# Designing a minibinder for a SpoIIAA-like protein

SpoIIAA-like target: MMISHPKGTYTINYNAKERMVYVTPIGLWTNEDFEEYHNQFMEIIGPIICKEPWVIIYDIRKYQFYEPGNLSEEHLDWQAENNLKYRAIITDSDQAKKCLGGISSSKVPQQIFINEDEAIAWLKSKGF

Starting binder: SRRERRREIKREFREEYNEIAREHHQTLREIEEALEEGEITPEEAEEMKAKAKATLNERMDKAFDKFFAQLEEVS

Structure prediction before any mutation:
Amino acid sequence: MMISHPKGTYTINYNAKERMVYVTPIGLWTNEDFEEYHNQFMEIIGPIICKEPWVIIYDIRKYQFYEPGNLSEEHLDWQAENNLKYRAIITDSDQAKKCLGGISSSKVPQQIFINEDEAIAWLKSKGF
Amino acid sequence: SRRERRREIKREFREEYNEIAREHHQTLREIEEALEEGEITPEEAEEMKAKAKATLNERMDKAFDKFFAQLEEVS
């Protein structure tokens, strides 16, 4: 398991046994925060996880506004090209749900949950 | 094309979002500096932060409403 805690704007945890990555973005991000996250993910997590199928959980309950632009497109494209199989998102925010509905990613199935237990159960039902 | 229009709408929203986010962080920094220098009380700082949060929410609501309206228009 790897824990990344830079400046308090996100944490990334990796469960090697289950091949699950758990990302918790926190607060209000700028473009620089998006760029840092994407680069750190590719450089640190990518080499560890991308050789085999993997899944991701985004816990965005402490993330103030889900920004659907730059980070979503480039980062999501990279994930789809690098063996990501399922994406679970934890939120009760109407704004986040609308943003996620406006972003098409037919290559990686995703689903929204209100809590961690349901997200994990769904991923386990897919064999992770 | 619709694809080009969607990309431009997203780019314009991203620029507006980042401007709002940067200005909010600058406002919070100015409040903290004033507090540290003794120019305002802790109570005044909290009131100013609450007003800043209300302004942030209002600006973001407007930006997102515009963004979704523009996307629907080209859908």

None of these binders has been made or tested; all structures and outcomes are computed.

## 1. R14Q+N57P

Binder R14 grazes target N31 and E67, and binder N57 grazes target Q64 and F65. What does R14Q+N57P do?

Prediction: The mutant underperforms the start in silico and is dropped. It has no reliable placement; proline may disrupt the binder's second helix.

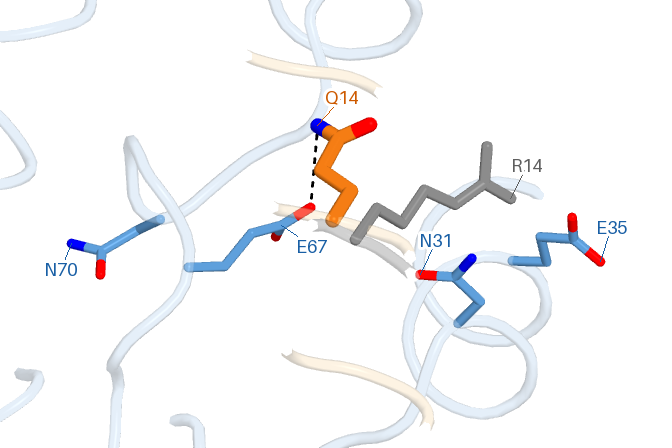
R14Q near target N31 and E67, with the old side chain gray, the new orange and target residues blue. Each close-up shows one of several predicted models, with close polar atoms joined by dashes; the text counts only contacts that most of the models share.

## 2. R14K+N18D

Binder R14 skims target N31, while binder N18 rests against it and hydrogen-bonds to its backbone. How does R14K+N18D fare?

Prediction: It outperforms the start in silico and is carried forward. K14 packs against target N31, and D18 keeps the asparagine's contacts. Binder A21 and F64 gain target T30 and P68 respectively, though binder Y17 loses a hydrogen bond to target F65's backbone. Closer packing may explain the gain.

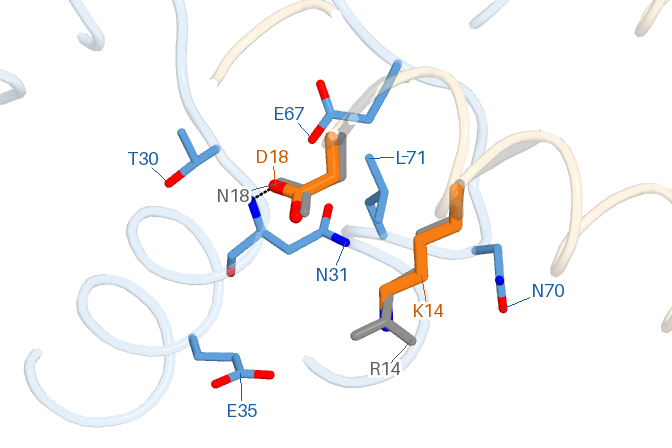
R14K+N18D near target T30, N31 and E67.

## 3. K14S+D18H+N57I+F64H

Binder K14 and D18 hold target N31, binder N57 brushes target F65, and binder F64 contacts target F65, E67, P68, Q95 and C99. What follows from K14S+D18H+N57I+F64H?

Prediction: The swaps are predicted to be strongly deleterious and are discarded. No convincing complex emerges, perhaps because two patches change together.

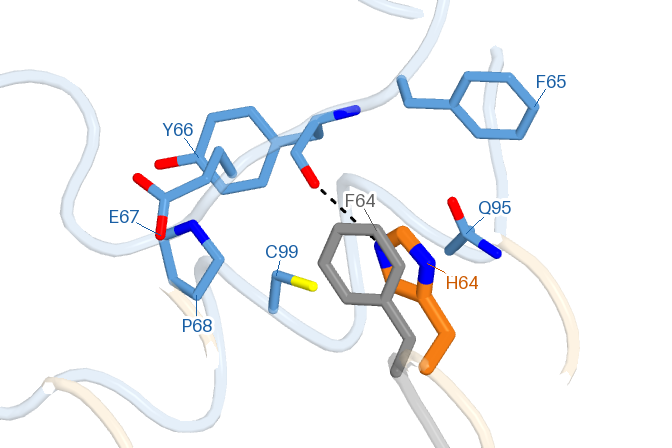
F64H near target F65, P68 and C99.

## 4. K14E+R22F

Binder K14 leans on target N31, while binder R22 just reaches target T30 and E32. What about K14E+R22F?

Prediction: Computationally, it badly underperforms the best design so far. Its position is uncertain, but target E67 might repel the new glutamate.

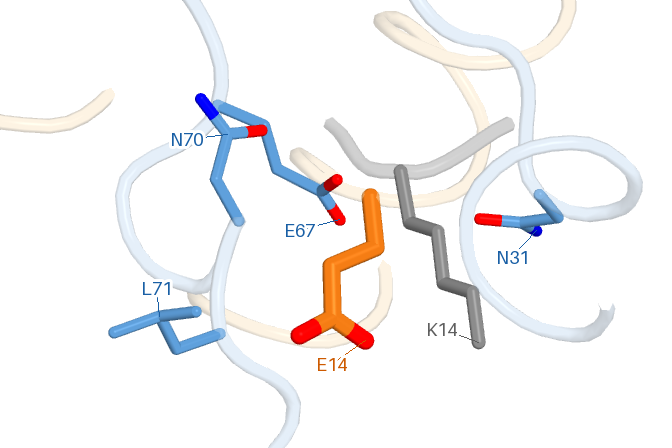
K14E beside target N31 and E67.

## 5. K10L+K14R+A21V+H25E

Binder K10 grazes target N70 and E73, and binder K14 meets target N31. Binder A21 and H25 touch target L28, the histidine hydrogen-bonding to its backbone. Where does K10L+K14R+A21V+H25E land?

Prediction: It underperforms heavily in silico, with no dependable docking. Losing the histidine's bond is one possible cause.

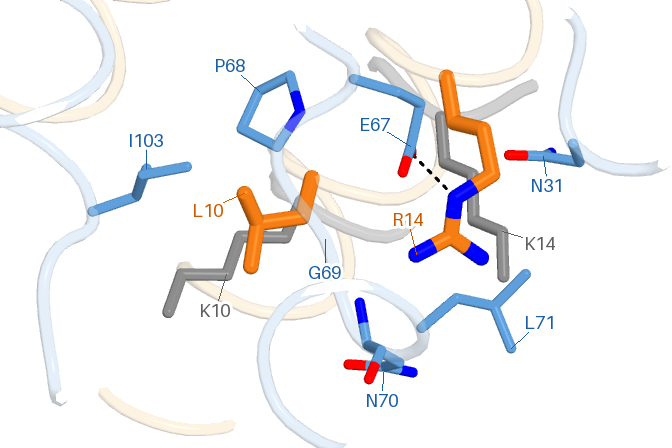
K10L+K14R near target N31, N70 and L71.

## 6. M60L+F67L

Binder M60 rests on target F65, and binder F67 on target P68. What happens with M60L+F67L?

Prediction: The pair is predicted to be highly deleterious. No trustworthy structure results; leucine, though hydrophobic, may lack the necessary reach.

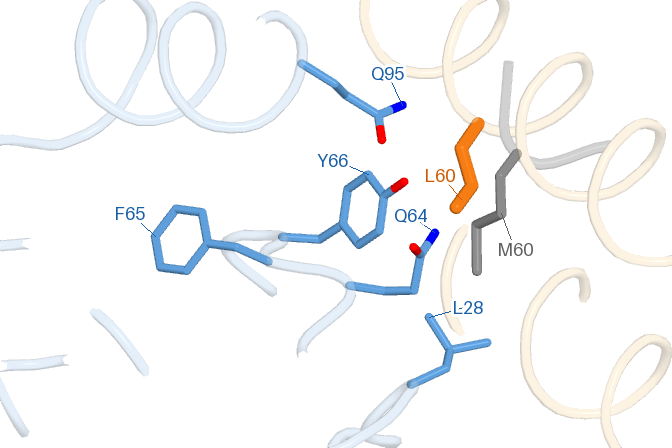
M60L near target F65 and Y66.

## 7. K14H+L56R

Binder K14 contacts target N31, and binder L56 sits against target L28 and F65. How does K14H+L56R compare?

Prediction: The mutant greatly underperforms in silico and finds no clear binding mode. Placing arginine's charge among hydrophobic residues is plausibly costly.

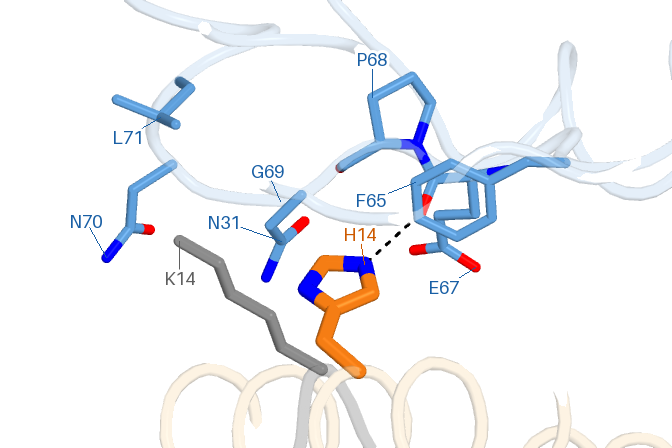
K14H near target N31 and L71.

## 8. A21T+F68I

Binder A21 nestles against target L28 and T30, and binder F68 against target K98 and C99. What comes of A21T+F68I?

Prediction: A strongly deleterious effect is predicted, with the complex unresolved. Both replacements branch near the backbone, which may strain the helices.

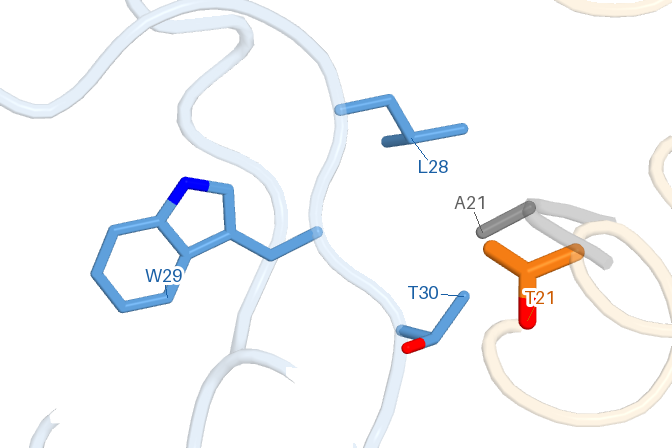
A21T beside target L28, W29 and T30.

## 9. K14H+H25N+F64D+F67Y

Binder K14 and H25 engage target N31 and L28 respectively, while binder F64 and F67 share target P68. What does K14H+H25N+F64D+F67Y bring?

Prediction: It underperforms by a wide margin in silico. Without a credible placement, no individual swap can be blamed.

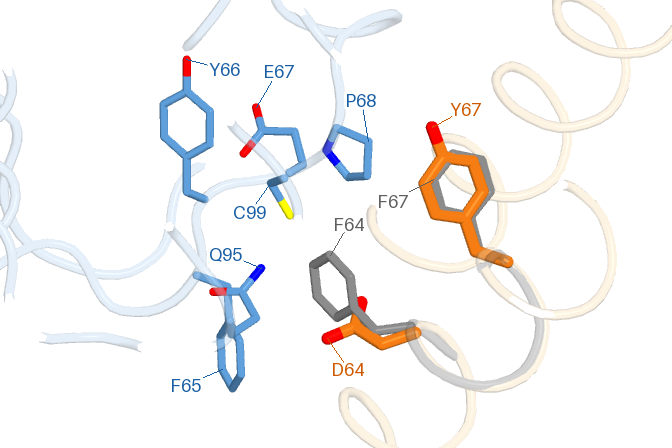
F64D+F67Y, overlaid on the earlier design's pose, near target F65, E67 and P68.

## 10. K10L+H25E+A50E+L56F

Binder H25 and L56 both touch target L28, binder K10 skims target N70 and E73, and binder A50 has no lasting partner. And K10L+H25E+A50E+L56F?

Prediction: This set is predicted to be severely deleterious. The arrangement is uncertain, but the fit around target L28 may suffer.

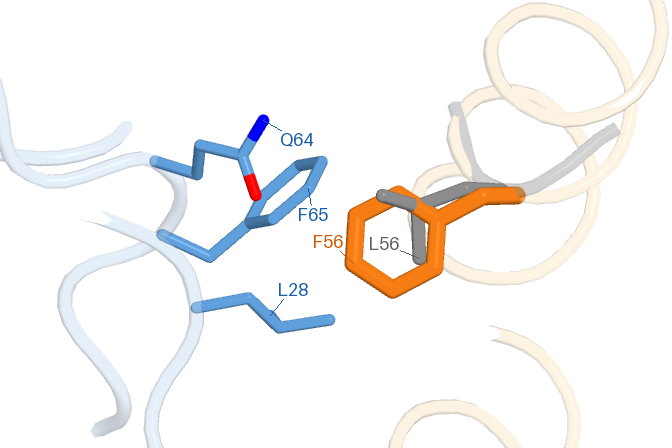
L56F, superimposed on the earlier design's pose, near target L28 and F65.

## 11. F13M+F64A

Binder F13 and F64 both contact target E67 and P68, the latter also reaching target F65, Q95 and C99. What does F13M+F64A change?

Prediction: It underperforms sharply in silico. M13 keeps its partners, but A64 makes no steady contact. The binder shifts, its L56 and M60 leaving target F65 and its Y17 losing a hydrogen bond to target W29. Removing the ring at 64 without a replacement interaction probably contributes.

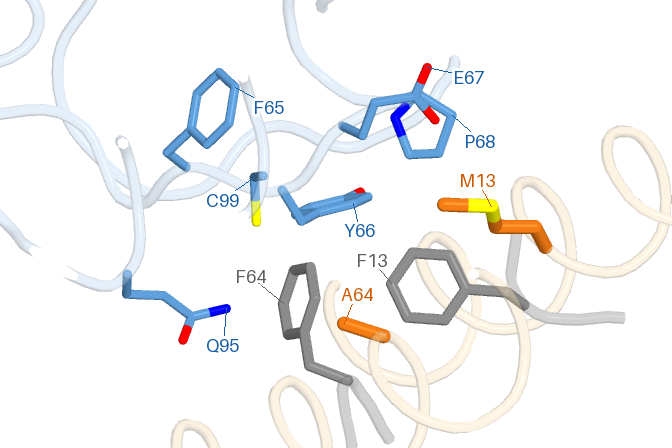
F13M+F64A near target F65, E67 and P68.

## 12. A21M+M60V

Binder A21 lies against target L28 and T30, and binder M60 against target F65. How does A21M+M60V do?

Prediction: It is predicted to be very deleterious, so R14K+N18D remains the best design so far. The geometry is unclear; methionine may crowd one site while valine underfills the other.

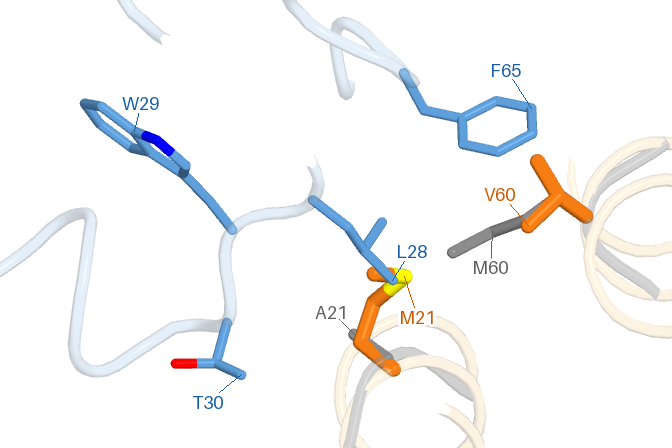
A21M+M60V, laid over the earlier design's pose, near target L28, T30 and F65.

## 13. K53Q+F67Y

Binder K53 has no consistent target contact, and binder F67 rests on target P68. What results from K53Q+F67Y?

Prediction: The pair is predicted to be beneficial, and both swaps are kept. Q53 hydrogen-bonds to target Q64, and Y67 packs against target E67. Binder Y17 loses target E67, and binder F64 loses target P68. The new bond may outweigh these losses, though neither swap is tested alone.

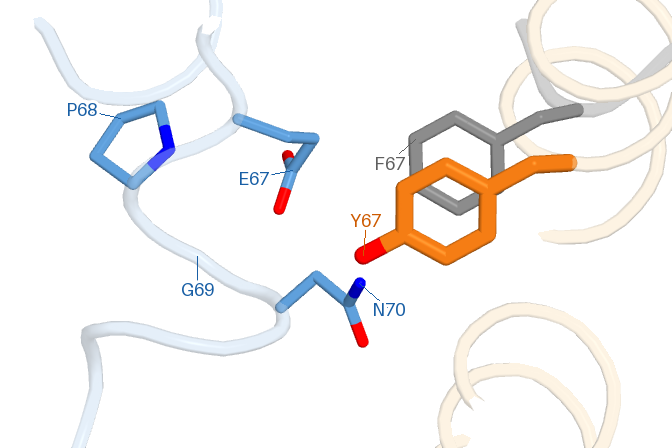
F67Y beside target E67 and P68.

## 14. Y17T+R22E+H24Q+L56V

Binder Y17 hydrogen-bonds to target W29's backbone and touches target F34 and L71. Binder R22 brushes target T30, while binder H24 and L56 meet target L28. What of Y17T+R22E+H24Q+L56V?

Prediction: In silico, it greatly underperforms the best design so far and cannot be placed reliably. Threonine is probably too short to replace the tyrosine.

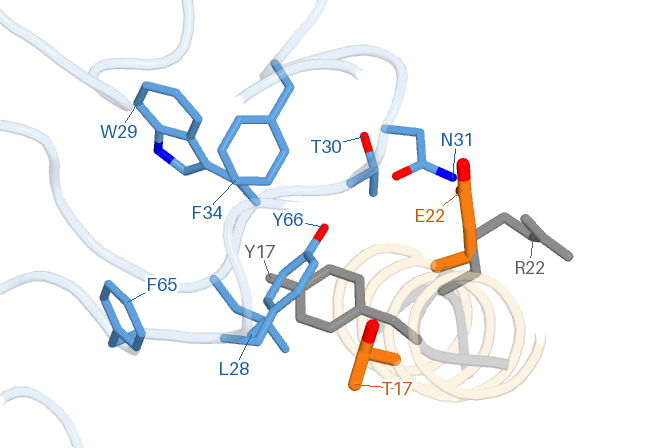
Y17T+R22E near target W29, T30 and F34.

## 15. F13Y+R22K+N57D+F64N

Binder F13 contacts target E67 and N70, and binder F64 contacts target F65, E67 and C99. Binder R22 grazes target T30, as binder N57 does target Q64 and F65. Where does F13Y+R22K+N57D+F64N lead?

Prediction: The mutant outperforms the best design so far in silico and replaces it. The binder shifts: D57 hydrogen-bonds to target Y66, and N64 to that residue's backbone. Y13 adds target P68 and L71, while K22 stays peripheral. Binder Q53 and L56 also gain target Y66, as binder L56 and M60 leave target F65 and binder Y67 leaves target E67. This polar network may compensate for the lost ring at binder position 64.

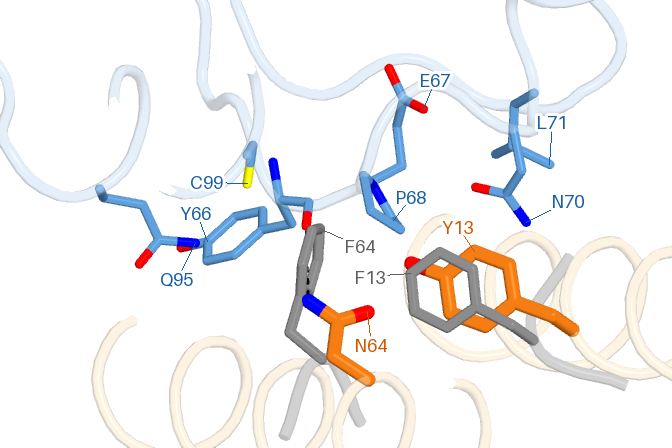
F13Y+F64N near target Y66, P68 and L71.

## 16. K14H+D18H

Binder K14 and D18 both touch target N31 and form hydrogen bonds with it; the lysine also meets target L71. How does K14H+D18H turn out?

Prediction: The swaps are predicted to be strongly deleterious. No clear complex forms, perhaps because two rings fit poorly around target N31.

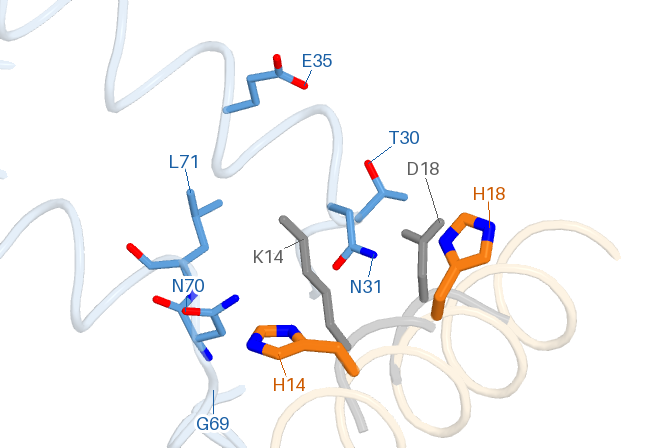
K14H+D18H near target N31 and L71.

## 17. E15R+D18T

Binder E15 scarcely reaches target N31, whose backbone hydrogen-bonds to binder D18. What is the effect of E15R+D18T?

Prediction: It underperforms severely in silico, leaving the docking in doubt. Threonine may miss the bond that both aspartate and asparagine make.

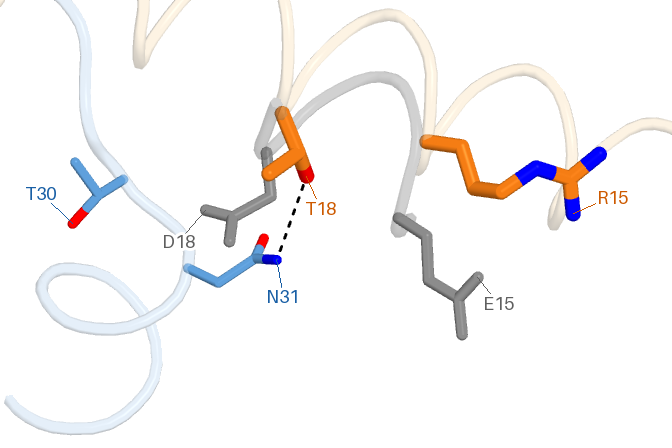
E15R+D18T beside target T30 and N31.

## 18. Y17L+M60F

Binder Y17 hydrogen-bonds to target W29's backbone and contacts target F34, E67 and L71; binder M60 touches target Y66. What does Y17L+M60F do?

Prediction: It is predicted to be highly deleterious and is dropped. L17 packs only against target Y66, and F60 against target L28 and Y66. Binder L56 and D57 lose their packing with target Y66, and binder Y67 with target P68. Losing Y17's hydroxyl and broad ring likely matters, though F60 may also displace its neighbours.

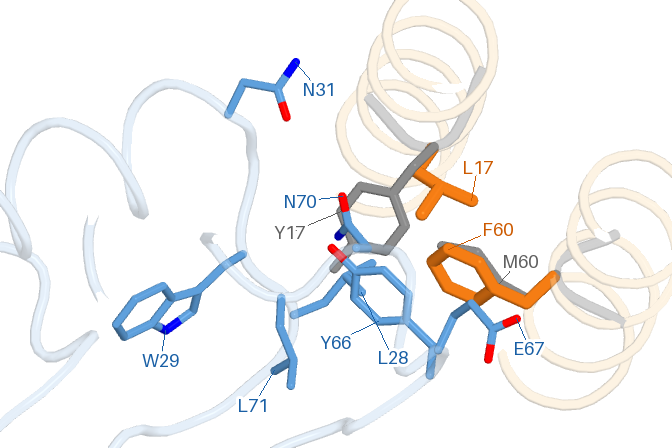
Y17L+M60F near target L28, W29 and Y66.

## What this target wants

The overall best is mutant 15, carrying F13Y+R14K+N18D+R22K+K53Q+N57D+F64N+F67Y. It far outperforms the start in silico, with a confidently predicted interface.

Final binder: SRRERRREIKREYKEEYDEIAKEHHQTLREIEEALEEGEITPEEAEEMKAKAQATLDERMDKANDKYFAQLEEVS

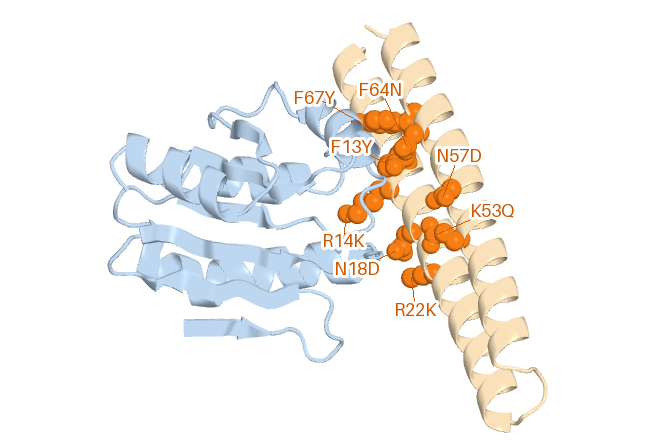
The final complex, target pale blue and binder pale orange, with side chains changed from the start as orange spheres.

On the binder's first helix, the predictions favor hydrogen bonds to the target's backbone: Y17 to target W29, D18 to target N31 and H25 to target L28. Supporting these are K14 against target N31, small A21 and aromatic H24 against target L28, Y13 across the target's E67–L71 loop, and a salt bridge from K10 to target E73.

On the second helix, they favor surrounding target Y66 with polar binder Q53, D57 and N64 and hydrophobic L56 and M60, while aromatic binder Y67 and F68 cover target P68.

They argue against shortening binder Y17, enlarging A21, replacing H25, L56 or M60, putting histidine at 14 or 18, or placing proline in a helix. Every mutant combines swaps, so each of these single-position lessons remains an inference.